Engineer: The target is an antibiotic biosynthesis monooxygenase from Proteiniphilum sp. X52, possibly just one domain: MAEIEVHSEQLEAYLAAAKEIQQKSLAEEPGVLCLFATQMKEDNNSFRILEIYASQEAYQHHIQTAHFQKYKQGTLHMVKSLKLQDLTPLDRETMKSIFKRMK

The starting binder is a nanobody: QVQLVESGGGLVQAGDSLRLSCAASGRTFGILVMAWFRQAPGKEREFVAAIDWLAGGTYYADSVRGRFTISKDNAKNTVNLRMNSLKSEDTAIYYCAASKEVVFSDIYSSIRYNYWGQGTQVTVSS

A model of the two together, with the target as the first chain:
């Protein structure tokens, strides 16, 4: 889980950069299983991103890609704060069904 | 849950170079920044340098800019501080620090770092 706050004057630029990295990561990296980005309703500048990787090696590969590094360096001035949390999935079988119901 | 261990301190003469190393172990996932701070006797702990763990961007105190270089090795979970042109003013205990949260406007403040090493003494004689 990534928790991100951006400077308000950078919001539009950040949304564009975030969309690009998410699309490219999912298209080019089979080890990136989920990048589910959400924006807080009460604070437009705050985001919660659920990230699921196939393995620790898949995560290490992701952060070393050219598209991740371009995103990270290009957005440094936009990001006010960042926090990463390591989470355990509770039920992998039920997780397979969660996204099947989204239309 | 993160352990930080510094090495490379010692006694050197003014103008010499020294390389500090810090190894991170334990639950290191989510580290976003690693930094060096220093504390001379009777003084407050002061920022020296920091590195963005993911992007590799570097930050330096004005007093060390151009003389010190911070670098990282993600494969070994280590951060290094190469110190050139050492001065007597650089005499201090040097601490490695890390955080799993970063506020970029406040990267130089010690309160933002949750994990600390034991420190390594650097002494620069004239």
């Amino acid at each position: 889980m990534a928790e991100i706050e951006v400077h308000s004057e950078q919001l539009e630029a950040y949304l564009a950069a975030a969309k690009e990295i998410q699309q490219k990561s999912l298209a080019e990296e089979p080890g990136v299983l989920c990048l589910f980005a959400t924006q807080m309703k009460e604070d437009n500048n705050s985001f919660r991103i659920l990230e699921i990787y196939a393995s620790q090696e898949a995560y290490q590969h992701h952060i070393q890609t050219a598209h991740f590094q371009k995103y990270k360096q290009g957005t440094l001035h936009m990001v006010k704060s960042l926090k990463l949390q390591d989470l355990t999935p509770l039920d992998r079988e039920t997780m397979k069904s969660i996204f099947k119901r989204m239309k | 849950q993160v352990q930080l261990v510094e090495s490379g301190g010692g006694l050197v003469q003014a103008g010499d170079s020294l390389r500090l190393s810090c190894a991170a172990s334990g639950r290191t996932f989510g580290i976003l920044v690693m930094a060096w701070f220093r504390q001379a006797p009777g003084k407050e702990r002061e920022f020296v340098a920091a590195i963005d763990w993911l992007a590799g961007g570097t930050y330096y105190a004005d007093s060390v800019r151009g003389r010190f270089t911070i670098s990282k090795d993600n494969a070994k979970n280590t951060v290094n501080l190469r110190m050139n042109s050492l001065k007597s003013e650089d005499t201090a205990i040097y601490y490695c620090a890390a955080s799993k949260e970063v506020v970029f406007s406040d990267i130089y403040s010690s309160i933002r770092y949750n994990y600390w090493g034991q420190g390594t003494q650097v002494t620069v004689s004239s």

How does it sit?

Analyst: Numbering sequentially along each chain, the binder's CDR3 pairs backbones with a target strand at Lys80, Leu82 and Leu84. CDR1 rests on that strand and on target Tyr59 and Asp86, while CDR2 meets the helical surface from Ile63 to Gln73. All structures and binding effects here are computed, reflecting how a predictive model judges the interface, and none is measured.

Engineer: Binder Val102 touches target Leu82 and shares a backbone hydrogen bond with it. What does Val102 to Gly do to binding?

Analyst: It is predicted to impair binding. That bond survives, but the side-chain contact goes, as do backbone bonds to target Gln73 and Leu84, despite new contacts elsewhere. Glycine may leave the paired segment too flexible.

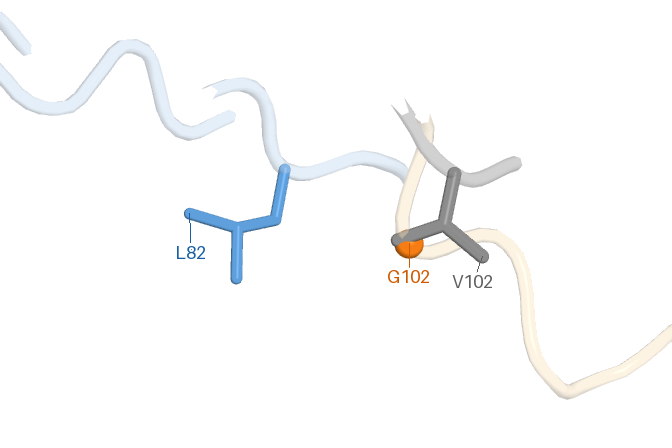
Val102 to Gly beside Leu82, with the old side chain gray, the new one orange and target residues blue. Each close-up shows one of several predicted models, with close polar atoms joined by dashes; a bond that most other predictions lack is treated as absent in the text.

Engineer: Binder Phe104 lies against target Leu76 and Val79 and bonds to Lys80 through the backbone. How would you categorise Phe104 to Leu?

Analyst: Affinity-reducing, by prediction. Leucine keeps only Leu76, and the backbone bonds to Gln73 and Leu84 also go. It may be too small to span the patch the ring covers.

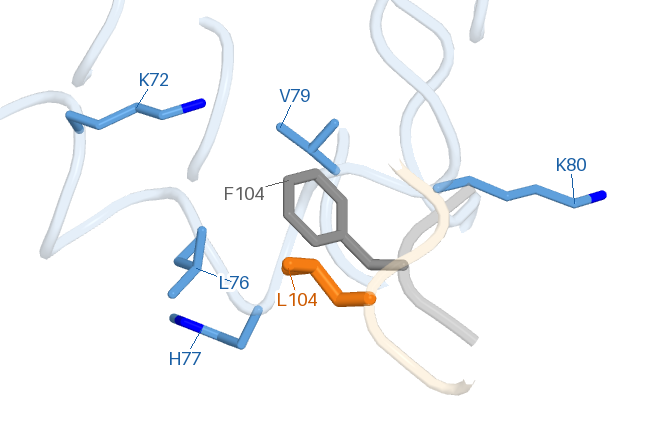
Phe104 to Leu, with target Leu76, Val79 and Lys80.

Engineer: Binder Ala55 touches target Lys72, and its backbone bonds to Gln73. True or false: Ala55 to Asn would cost some binding.

Analyst: False; predicted binding is retained. Asparagine still touches Lys72 but loses the Gln73 bond, while binder Arg27 gains a salt bridge to target Asp86, perhaps compensating. The starting design remains the running best.

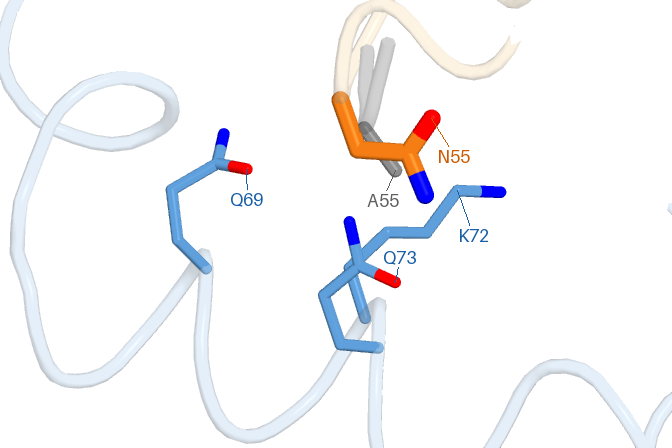
Ala55 to Asn near target Gln69, Lys72 and Gln73.

Engineer: Binder Leu32 nestles against target Leu82, Lys83 and Leu84. Is Leu32 to Phe, together with Ala55 to Asp, neutral?

Analyst: No, the pair is predicted to be severely detrimental, and the binder cannot be placed reliably. The ring might crowd the strand, or the charge might suit the helix poorly, but neither substitution is isolated.

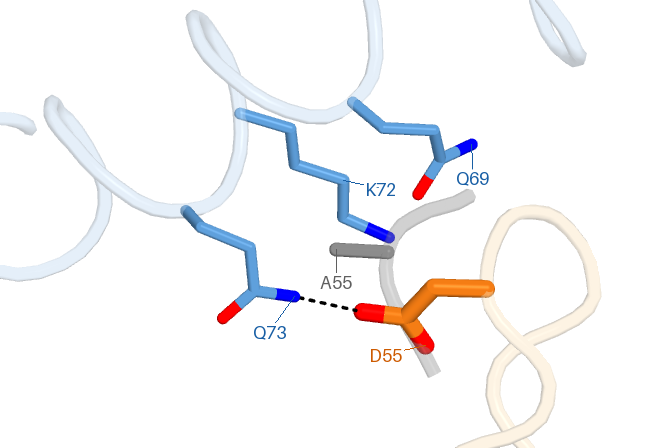
Ala55 to Asp near target Gln69, Lys72 and Gln73.

Engineer: Binder Leu54 contacts target Ile63, Phe68 and Lys72, with a backbone bond to Gln69. Can I order Leu54 to Lys without worrying about losing binding?

Analyst: No, predicted binding drops sharply, and no dependable binding geometry emerges. A positive charge is probably unwelcome against hydrophobic residues and beside the target's own Lys72.

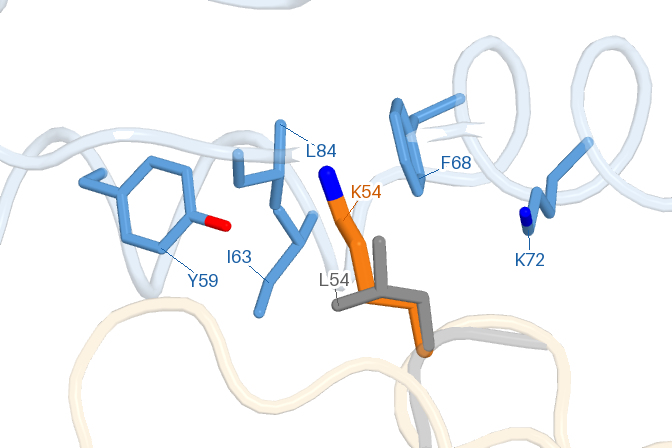
Leu54 to Lys laid onto the earlier design's pose, with target Ile63, Phe68 and Lys72.

Engineer: Back to binder Val102, against target Leu82. What does Val102 to Leu do?

Analyst: It leaves predicted binding about unchanged, so valine stays. Like glycine, leucine keeps the backbone bond and loses the side-chain contact. That suggests glycine's penalty comes more from flexibility than from lost packing.

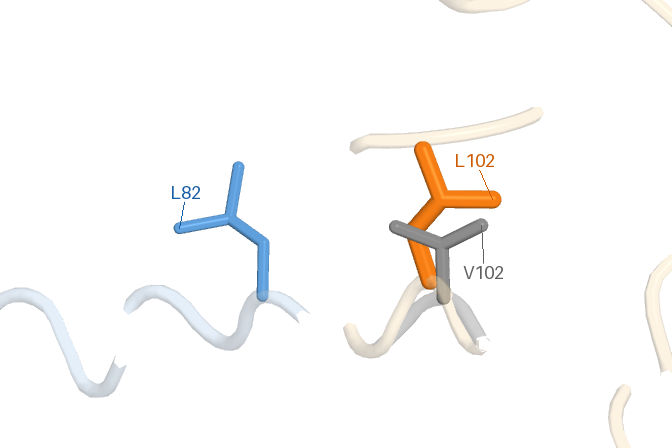
Val102 to Leu beside target Leu82.

Engineer: Now binder Leu54 to Thr, at target Ile63, Phe68 and Lys72, plus Phe104 to Tyr, at Leu76 and Val79. Which category?

Analyst: Affinity-enhancing in the prediction, and both enter the running best. Each residue keeps its hydrophobic partners and backbone bond, and each now hydrogen-bonds to target Lys72. Hydroxyls plausibly suit a lysine bordering greasy patches, though this step cannot divide the credit.

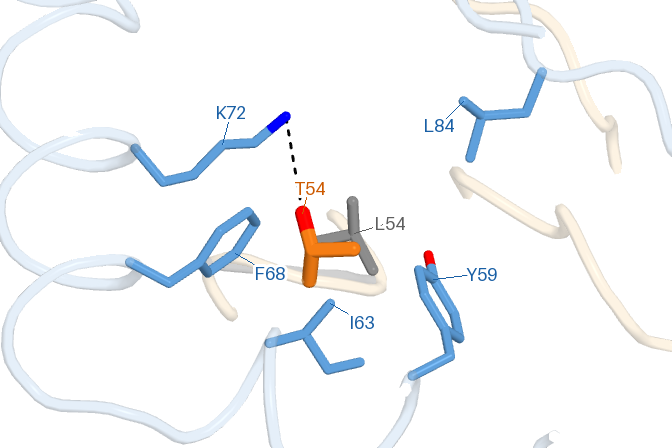
Leu54 to Thr, with target Ile63, Phe68 and Lys72.

Engineer: Binder Thr54 has that Lys72 bond, and Val33 has no stable target contact. True or false: Thr54 to Leu with Val33 to Ile would cost binding.

Analyst: False; modelled binding holds, and the running best stands. Leucine trades the hydrogen bond for packing against Lys72, and Ile33 finds no steady partner. This hints that Tyr104 supplies the earlier gain, although Ile33 clouds the comparison.

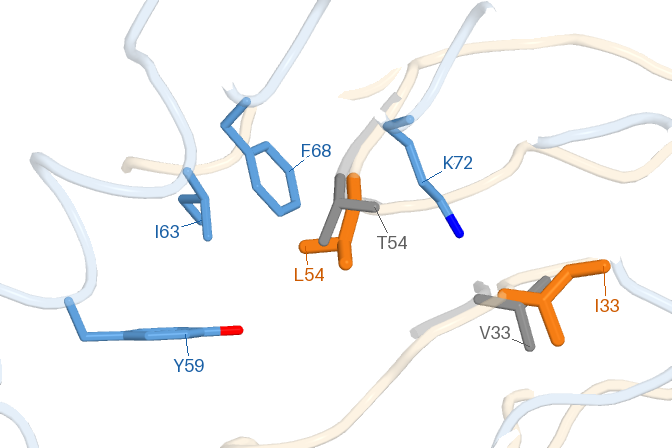
Thr54 to Leu and Val33 to Ile, with target Ile63, Phe68 and Lys72.

Engineer: Binder Gly30 only grazes target Leu84. Is Gly30 to Thr neutral?

Analyst: Yes, predicted to be neutral on this design. Threonine settles against Leu84 and Asp86, but the added contact brings no evident benefit, so glycine stays.

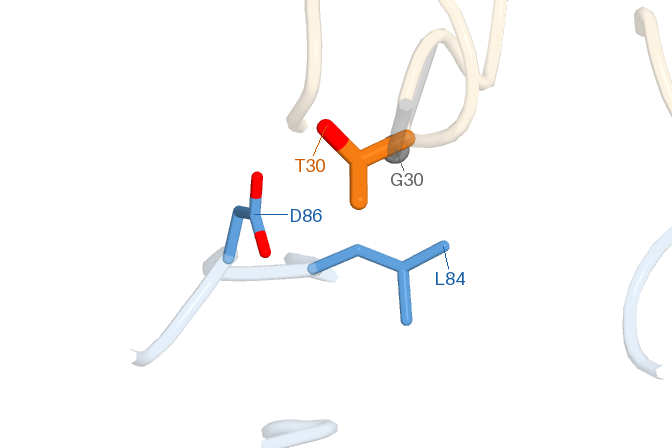
Gly30 to Thr beside target Leu84 and Asp86.

Engineer: Binder Leu32 covers target Leu82 through Leu84. Can I safely order Leu32 to Met?

Analyst: No, binding is expected to drop. Methionine keeps both leucines but loses Lys83, even as binder Phe29 reaches Leu84 and binder Asp52 forms a salt bridge with Lys72. Branched leucine probably fits the strand more snugly.

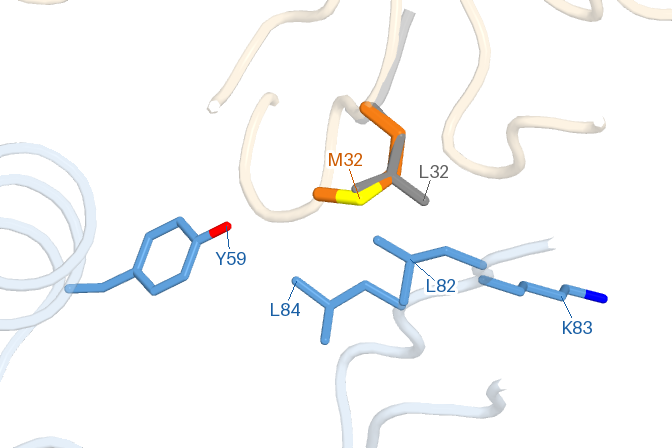
Leu32 to Met, with target Leu82, Lys83 and Leu84.

Engineer: Binder Tyr104 reaches target Lys72, Leu76, Val79 and Lys80, while Arg112 makes no lasting contact. What does Tyr104 to Phe with Arg112 to Glu do?

Analyst: It greatly impairs predicted binding. Phe104 loses Lys72 and Leu76, and binder Ala55 loses its Gln73 bond, though the Asp52 salt bridge appears. The missing hydroxyl may matter, but Glu112, still without a target partner, could also disturb the loop.

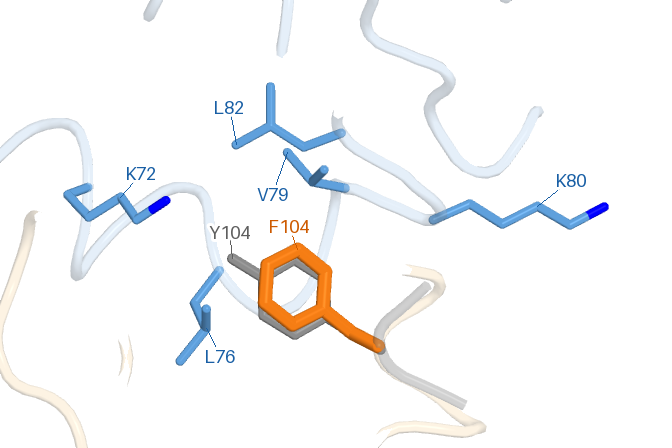
Tyr104 to Phe, with target Lys72, Leu76 and Val79.

Engineer: Binder Lys100 pairs its backbone with target Leu84. How do you categorise Lys100 to Gln?

Analyst: Affinity-neutral, as computed, and lysine stays. Glutamine makes the same backbone bond, so the charge seems dispensable.

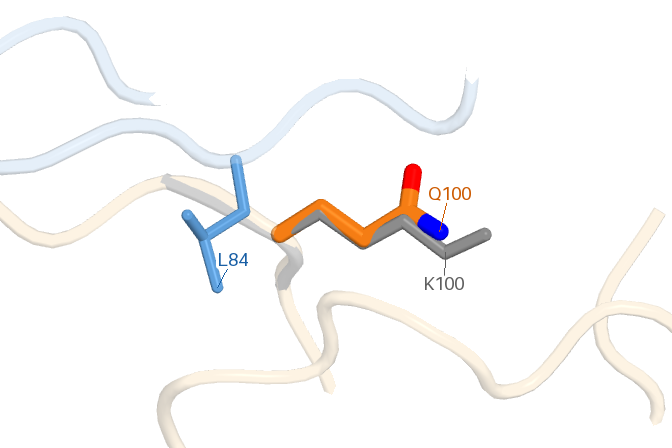
Lys100 to Gln beside target Leu84.

Engineer: Binder Gly57 has no consistent target contact. True or false: Gly57 to Thr would cost binding.

Analyst: False; it gains predicted binding and joins the running best. Threonine reaches target Leu76, probably extending the hydrophobic contact that Tyr104 already makes there.

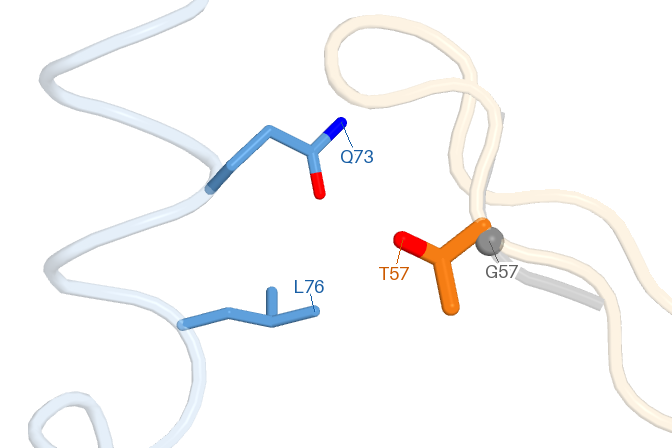
Gly57 to Thr near target Gln73 and Leu76.

Engineer: Binder Ala55 still touches target Lys72 and bonds to Gln73. Is Ala55 to Gly neutral?

Analyst: No, it is predicted to be beneficial, and it is carried forward. Glycine keeps the Gln73 bond and gives up the Lys72 contact. The contacts alone don't explain the gain; glycine may let the CDR2 turn sit more comfortably against the helix.

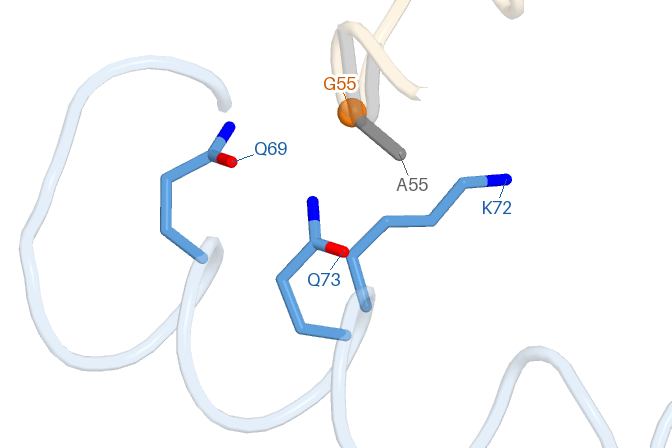
Ala55 to Gly near target Gln69, Lys72 and Gln73.

Engineer: Binder Gly30 skims target Leu84, and Ser109 has no steady partner. Can I order Gly30 to Thr with Ser109 to Glu without losing binding?

Analyst: No, predicted binding falls steeply. Thr30 contacts Leu84, Gln85 and Asp86, while Glu109 stays unengaged. CDR2 rearranges: binder Trp53 meets target Lys72 and Leu82, and Thr54 loses Ile63 and its bonds to Gln69 and Lys72, now just resting against that lysine.

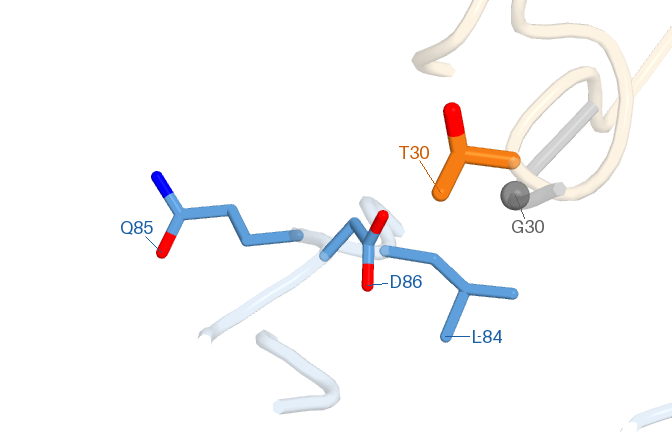
Gly30 to Thr beside target Leu84, Gln85 and Asp86.

Engineer: And what does Gly30 to Thr do alone, at that same light contact with target Leu84?

Analyst: It also impairs predicted binding severely. Thr30 makes the same contacts and Thr54 suffers the same losses, so Glu109 isn't needed for the damage. Since this substitution is neutral before Thr57 and Gly55 arrive, the revised CDR2 may leave less room to accommodate it.

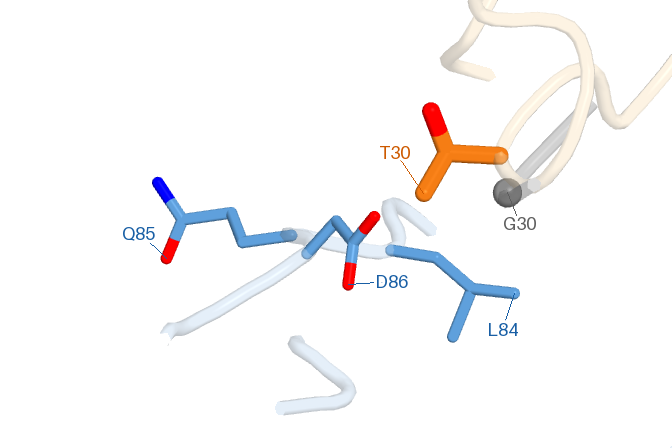
Gly30 to Thr as a single substitution, with target Leu84, Gln85 and Asp86.

Engineer: Binder Phe29 rests on target Tyr59 and Asp86, and Tyr104 spans Lys72, Leu76, Val79 and Lys80. Which category fits Phe29 to Tyr with Tyr104 to Arg?

Analyst: Strongly affinity-reducing, by prediction. Tyr29 keeps both partners. Arg104 touches Leu76 and bonds to its backbone but loses the other three, and binder Val102 stops packing against Leu82. Arginine near Lys72 is the likelier cause, though it isn't isolated.

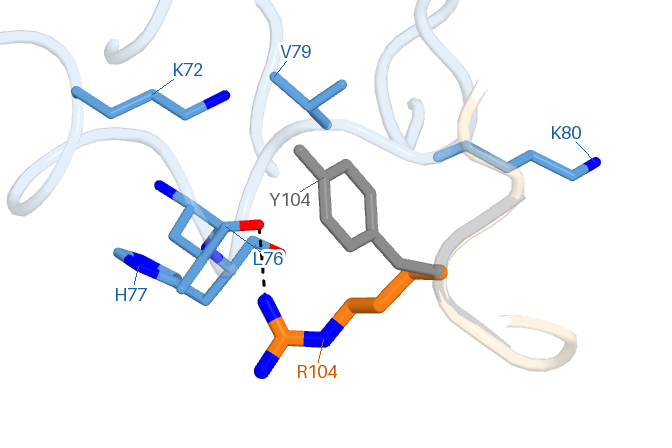
Tyr104 to Arg, with target Lys72, Leu76, Val79 and Lys80.

Engineer: Which design comes out best overall?

Analyst: The one carrying Leu54 to Thr, Ala55 to Gly, Gly57 to Thr and Phe104 to Tyr: QVQLVESGGGLVQAGDSLRLSCAASGRTFGILVMAWFRQAPGKEREFVAAIDWTGGTTYYADSVRGRFTISKDNAKNTVNLRMNSLKSEDTAIYYCAASKEVVYSDIYSSIRYNYWGQGTQVTVSS

It is predicted to bind far better than the start, with a confidently modelled interface. That interface also includes a salt bridge from binder Asp52 to target Lys72 and a hydrogen bond from binder Thr57 to target Gln73.

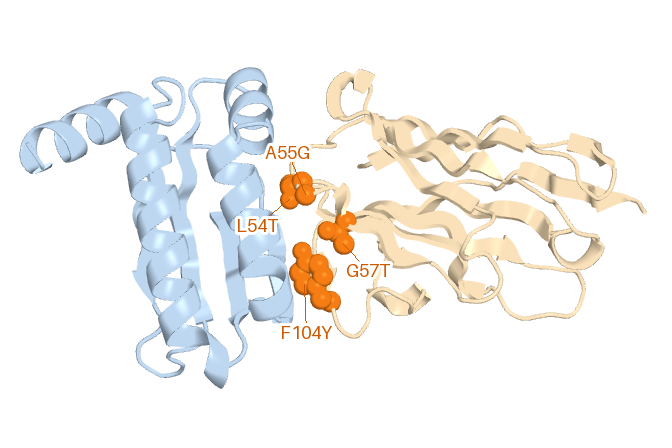
The whole final complex, target pale blue and binder pale orange, with side chains that differ from the start as orange spheres.

Engineer: So what does this target want from a binder?

Analyst: The predictions favor backbone pairing with the target strand through binder positions 100, 102 and 104. Position 100 accepts lysine or glutamine, 102 valine or leucine, and 104 favors an aromatic ring over target Leu76 and Val79, apparently best as tyrosine reaching Lys72. In CDR1, they favor keeping Leu32 on the strand, Phe29 by target Tyr59, and Gly30. In CDR2, they favor uncharged threonine or leucine at 54 against target Ile63 and Phe68, glycine at 55, and threonine at 57 by Leu76.

They argue against lysine at 54, glycine at 102, leucine and probably arginine at 104, methionine at 32, and threonine at 30 once Gly55 and Thr57 are in place.